# Substitutions in a minibinder against a START-like domain-containing protein

The target is a START-like domain-containing protein from Bacteroidales.

Target sequence (possibly a single domain of the protein): MNKEKFVAEYELKSVSPALLWPYIGTKNGLADWFADDVQSDGKLFTFYWNKSSQQAHQVAMRTGLYIRFHWLDDEEEKSFFELRITTSELTGYTMLMVTDFAYPDEMDDSRDLWDHQIETLRRKLGV

Starting binder sequence: PETPSQILRRLVERVDERDREKALRLAERYERKGAAGDGAAPSSFRRAIMYINYFVSFAERRARQ

Folding the sequences together gives this model.
């Protein structure tokens, strides 16, 4: 069974791209919603939940636009997750575009976790 | 030493009751994949443990409020 790439898009009304970027592109910002704590050494990031840790490499980044990570323990070498700021062509609202990889039978759980983490982000942003 | 299944089951008990059934179903799905002879892929365990630990942390933050 091979992993499949998927995208989840979230509309973030009343939030500018400049306000959103620190929440996705810095360890302190990610620690407000994505994980309980985030530490980094160069491009090596360690994310903590309930004292459990998971490590990823920052494999690509463009300030103000996107950041991409590869989980170090992932058996699929080409897998990643990515957080990208876009603007809706229909509404003009700021969008957070999440790209991730999951096995088909884990896809619903993966999407559900993103939904919950993004709700935490919305609360931190006041939207 | 604890097996992956035992770790997941122990953590499920720390999840708030509202989310516990979903966390338990996730742990059971992981166990079924292992029983099918695929062996637990490292990323499948990571996904399961990350999900359940998120809700353990969420329950703990709610209790502090």
């Amino acid at each position: 069974m091979n992993k499949e790439k998927f995208v989840a898009e979230y509309e973030l009304k009343s939030v500018s791209p400049a306000l959103l970027w620190p929440y996705i592109g810095t360890k302190n910002g990610l620690a407000d919603w994505f994980a309980d704590d985030v530490q980094s050494d160069g491009k090596l990031f360690t994310f903590y939940w309930n004292k459990s840790s998971q490590q990823a490499h920052q494999v690509a980044m463009r300030t103000g636009l996107y950041i991409r990570f590869h989980w170090l323990d992932d058996e699929e070498e080409k897998s990643f997750f990515e957080l990208r700021i876009t603007t809706s062509e229909l509404t003009g609202y700021t969008m957070l575009m999440v790209t991730d990889f999951a096995y088909p039978d884990e896809m619903d759980d993966s999407r559900d976790l993103w939904d919950h983490q993004i709700e935490t982000l919305r609360r931190k942003l006041g939207v | 030493p604890e097996t992956p299944s035992q770790i997941l089951r122990r953590l499920v008990e720390r999840v708030d009751e509202r989310d516990r059934e979903k966390a338990l179903r996730l742990a059971e799905r992981y166990e079924r994949k292992g029983a099918a002879g695929d062996g637990a892929a490292p990323s499948s365990f990571r996904r399961a443990i990350m999900y359940i630990n998120y809700f353990v942390s969420f329950a703990e933050r709610r209790a502090r409020q």

All structures and effects on binding described here are model predictions, and none has been measured.

## 1. R29P

R29P, in binder helix 2, gives a large predicted loss against the starting design. Arg29 forms a salt bridge with target Asp109, whereas proline makes no lasting contact. Binder Arg25 takes over that bridge, but binder Lys33 loses its own bridges to target Asp105 and Glu106. Proline probably disturbs the helix as well as removing a charge that suits this acidic patch.

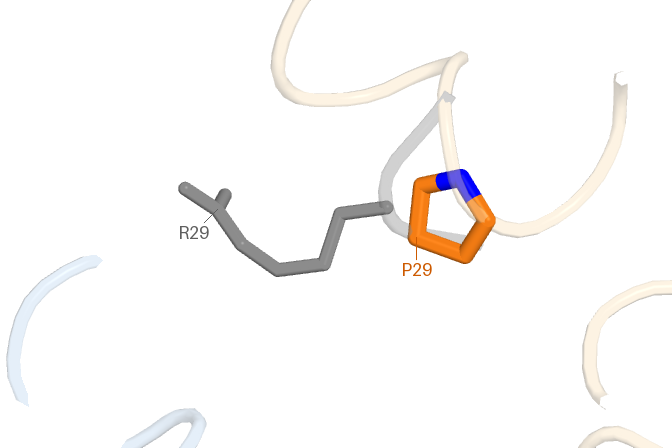
R29P, with the old binder superposed on the new pose, the old side chain gray and the new one orange; target residues, blue in other close-ups, are too distant to appear. In every panel, a dashed line is a polar contact in that particular model; the text goes by what most predictions agree on, which may be fewer bonds.

## 2. E60R

E60R, in binder helix 3, leaves the ranking about the same, and the starting design is retained. Glu60 only grazes target Asn50, and arginine makes similarly faint contact with target Asp36 and Asn50. The position seems too peripheral for a charge reversal to matter.

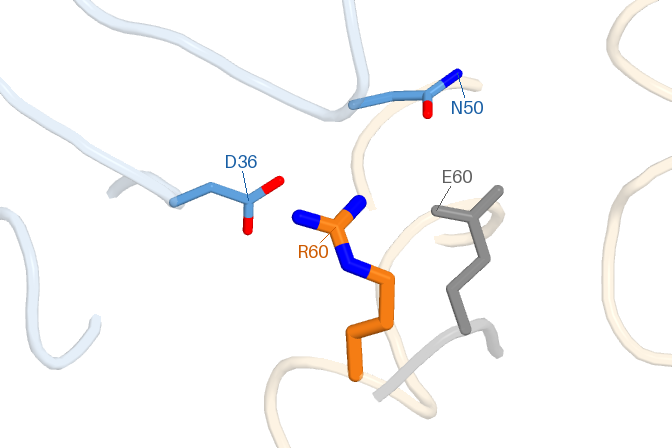
E60R near target Asp36 and Asn50, with the old binder superposed on the new pose.

## 3. M50D

The helix 3 mutant M50D ranks far lower than the starting design. Met50 rests against target Trp49, Trp71 and Leu113. Aspartate keeps only Trp49 of these and adds a hydrogen bond to target Gln54. That bond is unlikely to repay the cost of placing a short, charged side chain against a hydrophobic surface.

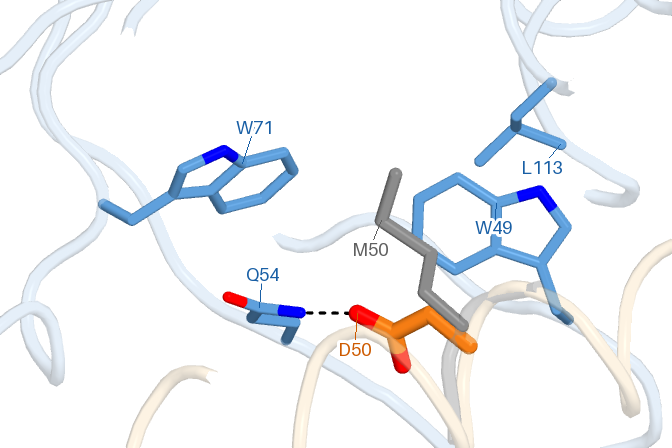
M50D with target Trp49, Gln54, Trp71 and Leu113.

## 4. Y51L

Y51L, in helix 3, is expected to hurt binding. Binder Tyr51 lies against target Asp109, Asp112 and Leu113 and hydrogen-bonds to Asp112. Leucine still reaches Asp109 and Leu113 but loses Asp112 altogether. Hydrophobicity alone appears insufficient here, although the contributions of the ring and its hydroxyl cannot be separated.

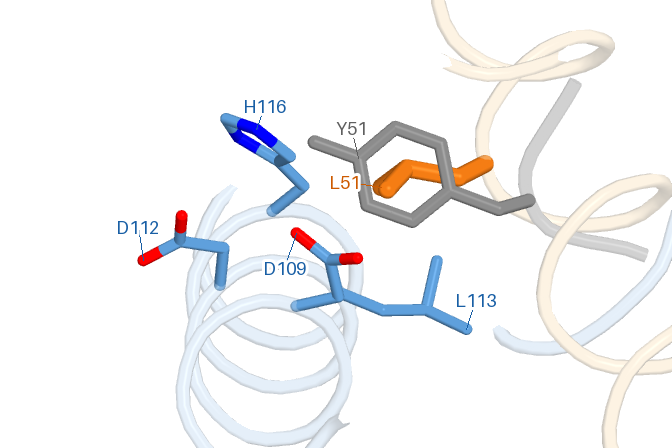
Y51L with target Asp109, Asp112, Leu113 and His116.

## 5. K22G

A large predicted loss follows K22G in helix 2. The salt bridge from Lys22 to target Asp112 disappears, and glycine offers no stable contact in return. Binder Arg47 also shifts from target Asp100 and Phe101 to Glu106. Both the missing charge and glycine's low helix propensity may contribute.

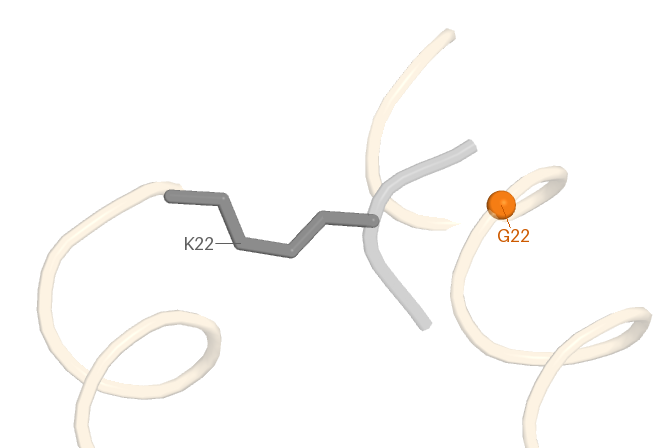
K22G, with the old binder superposed on the new pose and no target residue near enough to show.

## 6. V56Q

V56Q, in helix 3, ranks worse than the starting design. Val56 only brushes target Asn50, while glutamine packs against it. However, binder Arg14 loses its hydrogen bond to Asn50, and binder Ser57 loses one to the same residue's backbone. The longer side chain may gain its contact by displacing better ones.

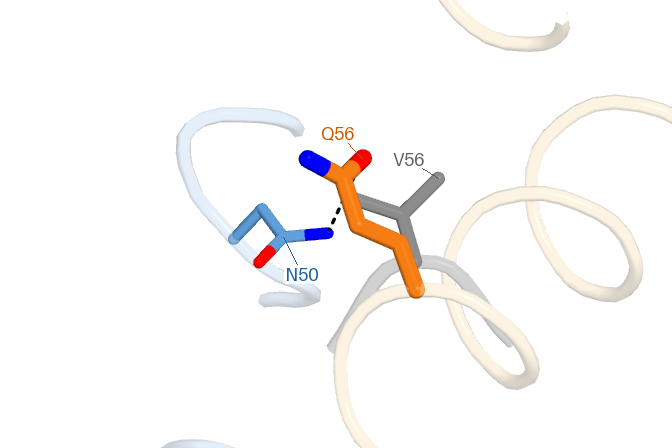
V56Q beside target Asn50.

## 7. E60D

E60D is predicted to be neutral and is not carried forward. Aspartate keeps the negative charge on helix 3 but is shorter, and the faint contact with target Asn50 lapses. That contact evidently contributes little.

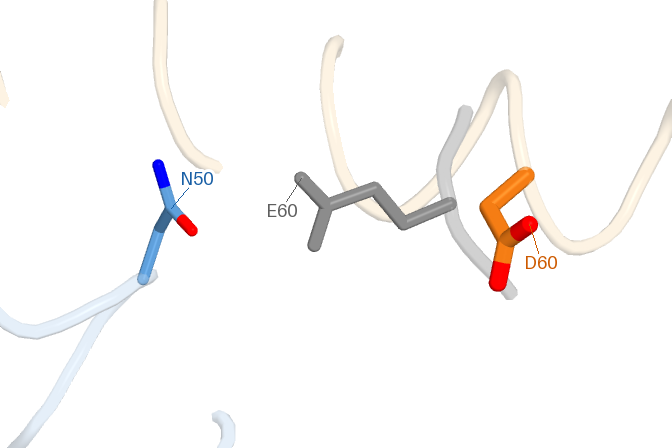
E60D with target Asn50.

## 8. Y54W

The helix 3 mutant Y54W ranks about level with the starting design and is not kept. Tyr54 contacts target Trp49, Leu113, His116 and Gln117, with hydrogen bonds to Thr120 and the His116 backbone. Tryptophan retains only the packing against Leu113 and His116, while binder Tyr51 replaces binder Phe55 against His116. The tyrosine's hydrogen bonds therefore seem dispensable.

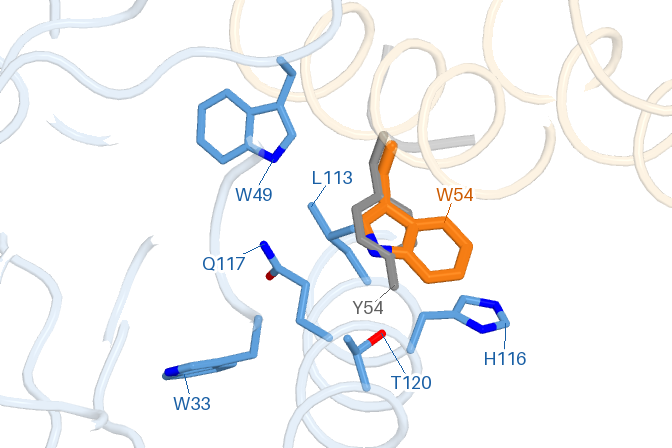
Y54W with target Trp33, Trp49, Leu113, His116, Gln117 and Thr120.

## 9. E60Y

With E60Y, predicted binding is essentially unchanged, and the starting design remains the best design so far. Tyrosine exchanges the glancing contact with target Asn50 for an equally weak one with target His116. Acidic, basic and aromatic residues thus fare alike at this helix 3 position, as expected at the edge of an interface.

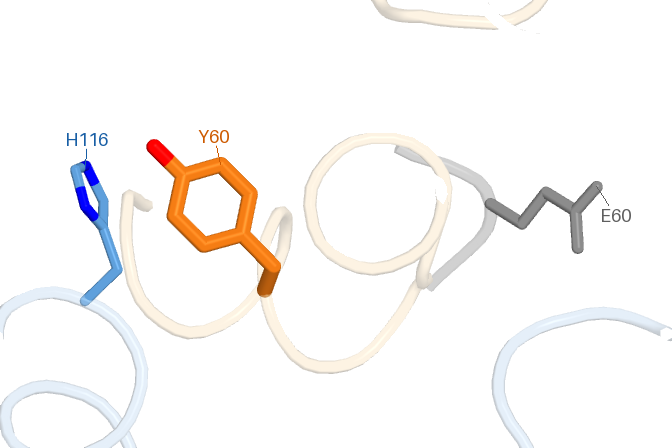
E60Y near target His116, with the old binder superposed on the new pose.

## 10. R47L

R47L, in helix 3, gives a predicted gain and becomes the best design so far. Arg47 forms a salt bridge with target Asp100 and hydrogen-bonds to target Ser110 and the Phe101 backbone. Leucine instead lies against target Glu106 and Asp109. On helix 2, Lys22 now pairs with target Asp109, and Arg29 gains contacts with target Glu106 and the Asp105 backbone. Arginine's polar bonds may not repay the cost of shedding water, and the smaller leucine may let helix 2 settle better on the acidic patch.

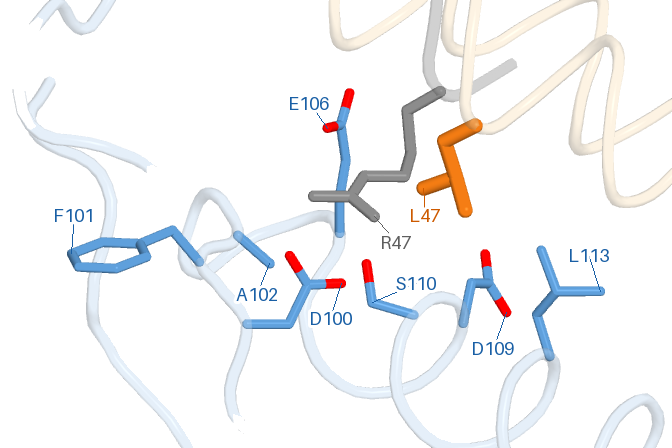
R47L with target Asp100, Phe101, Ala102, Glu106, Asp109, Ser110 and Leu113.

## 11. K22R

Added to the R47L design, K22R ranks lower. Lys22 on helix 2 forms a salt bridge with target Asp109, but arginine only skims target Asp112 and His116. Binder Leu47 also loses its contact with Asp109 and gains one with target Ser110. Positive charge alone is apparently not enough: like glycine, arginine fails to make a salt bridge from this position.

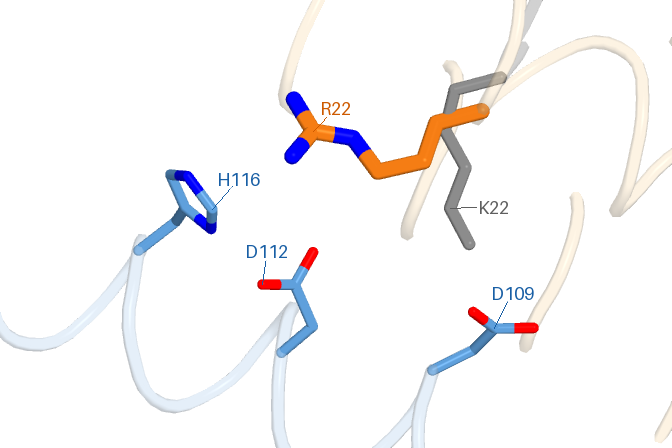
K22R with target Asp109, Asp112 and His116.

## 12. R46Y

The helix 3 substitution R46Y is expected to hurt the R47L design. Although close to the like-charged target Lys3, Arg46 forms salt bridges with target Asp73 and Asp74, hydrogen-bonds to Gln54 and lies against Gln54 and Trp71. Tyrosine keeps only the Gln54 packing, and binder Ser43 loses a backbone hydrogen bond with target Glu75. The rigid ring may fit poorly beside Trp71.

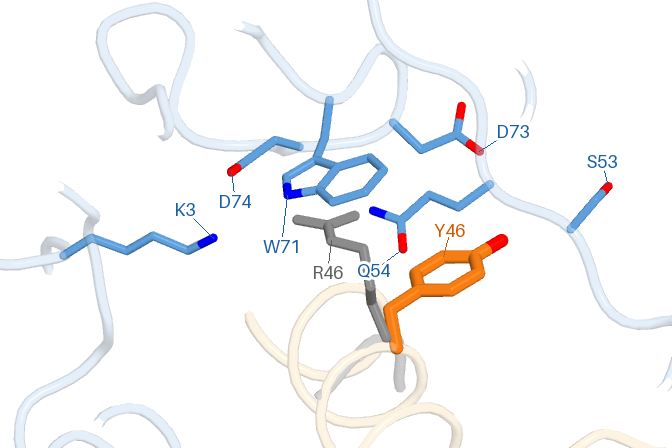
R46Y with target Lys3, Ser53, Gln54, Trp71, Asp73 and Asp74.

## 13. Y54M

Y54M makes no appreciable difference to the ranking, so the R47L design stands. In this background, binder Tyr54 packs only against target His116. Methionine reaches both His116 and Leu113, while binder Tyr51 loses a hydrogen bond to His116. Together with Y54W, this suggests that several large, mostly nonpolar side chains can serve, aromatic or otherwise.

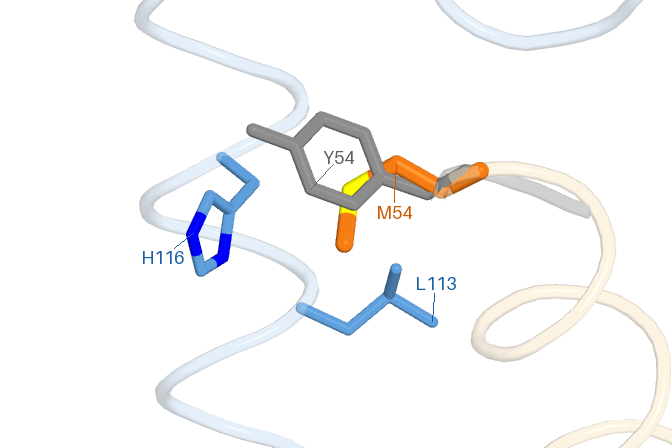
Y54M with target Leu113 and His116.

## 14. G34A

G34A, in helix 2, ranks higher and joins R47L in the best design so far. Neither glycine nor alanine makes a persistent target contact, so direct contacts do not explain the result. Alanine favors helices and may steady the binder's fold. Elsewhere, binder Arg29, Ala40 and Asn53 gain interactions with target Glu106, Tyr103 and Asn50, respectively, while binder Ser43 loses its hydrogen bonding to target Glu75.

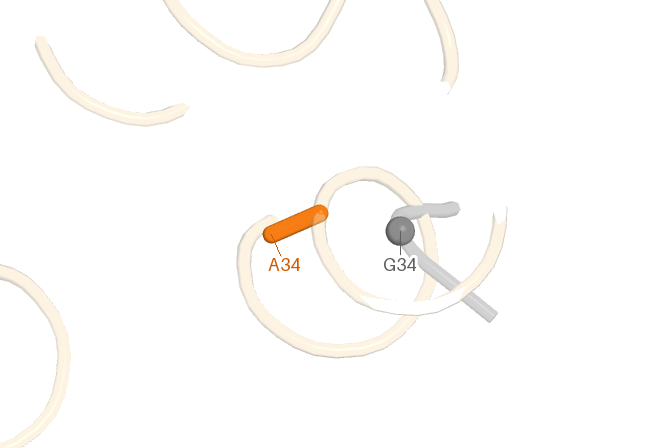
G34A, with no target residue near enough to show.

## 15. R46V

R46V, in helix 3, ranks on a par with the R47L/G34A design and is not adopted. Valine gives up the salt bridges to target Asp73 and Asp74 and the hydrogen bond to Gln54, but still packs against Gln54 and Trp71 and places no charge near Lys3. Binder Phe45, Leu47 and Ile49 also gain packing. Since valine and tyrosine both lack the bridges, the Trp71 contact and the added packing nearby may explain why only valine is tolerated.

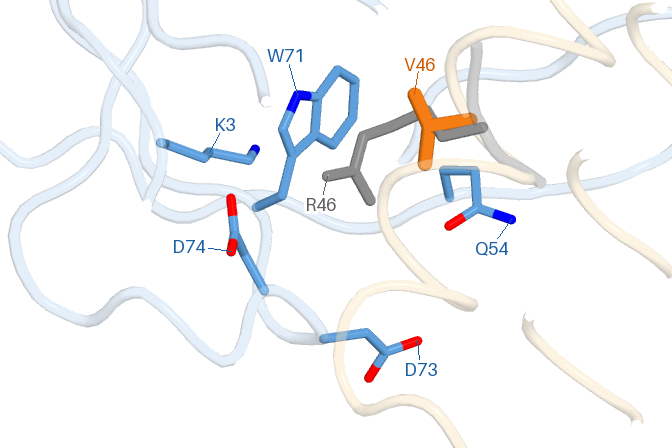
R46V with target Lys3, Gln54, Trp71, Asp73 and Asp74.

## 16. N53S

N53S, in helix 3, is expected neither to help nor to hurt, and is not kept. Like Asn53, serine rests against target Trp49 and hydrogen-bonds to target Asn50. It lacks asparagine's hydrogen bond to target Asp36, which seems to add little.

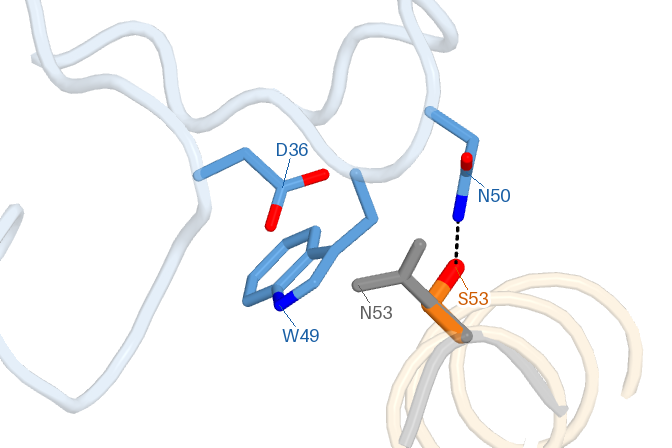
N53S with target Asp36, Trp49 and Asn50.

## 17. R14Y

The helix 1 mutant R14Y roughly matches the best design so far and does not replace it. Arg14 hydrogen-bonds to target Asn50, whereas tyrosine has no consistent partner on the target. This bond appears dispensable, so its loss alone is unlikely to account for the V56Q result.

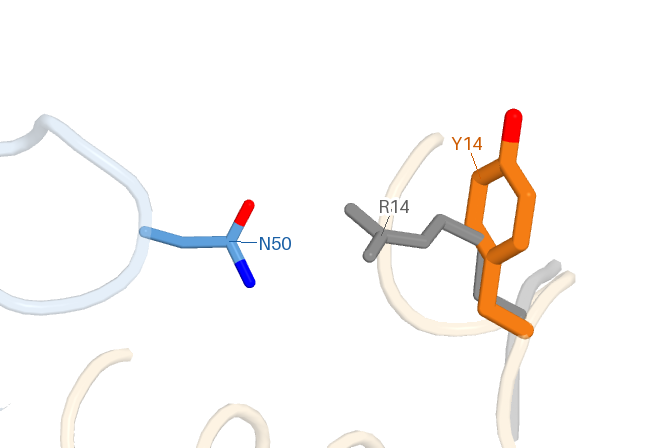
R14Y with target Asn50.

## Final design and interface preferences

The best design overall carries R47L and G34A. It ranks far better than the starting design, and its interface is predicted with confidence.

Final binder sequence: PETPSQILRRLVERVDERDREKALRLAERYERKAAAGDGAAPSSFRLAIMYINYFVSFAERRARQ

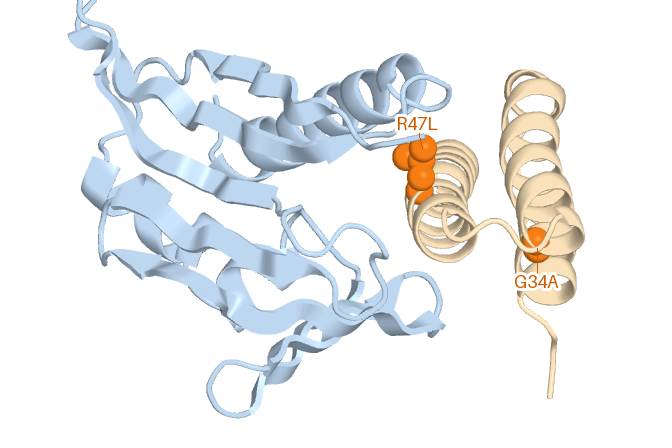
The final complex, with the target pale blue, the binder pale orange and the side chains that differ from the start as orange spheres.

The predictions favor a binder that offers nonpolar packing from helix 3 and positive charge from helix 2. On helix 3, they favor Met50 against target Phe34, Trp49 and Leu113, and Tyr51 against the target helix from Asp109 to His116. Leucine is preferred to arginine at binder position 47 despite the acidic surroundings. On helix 2, Lys22, Arg29 and Lys33 meet the patch formed by target Asp105, Glu106 and Asp109, with lysine preferred to arginine at 22. Alanine is preferred to glycine at 34, probably for helix stability.

Other binder positions allow more choice: arginine or valine at 46, asparagine or serine at 53, and tyrosine, tryptophan or methionine at 54. Positions 14 and 60 are indifferent to the substitutions tried. The predictions disfavor proline or glycine at the tested helix 2 sites, aspartate in place of Met50, leucine at 51, tyrosine at 46 and glutamine at 56.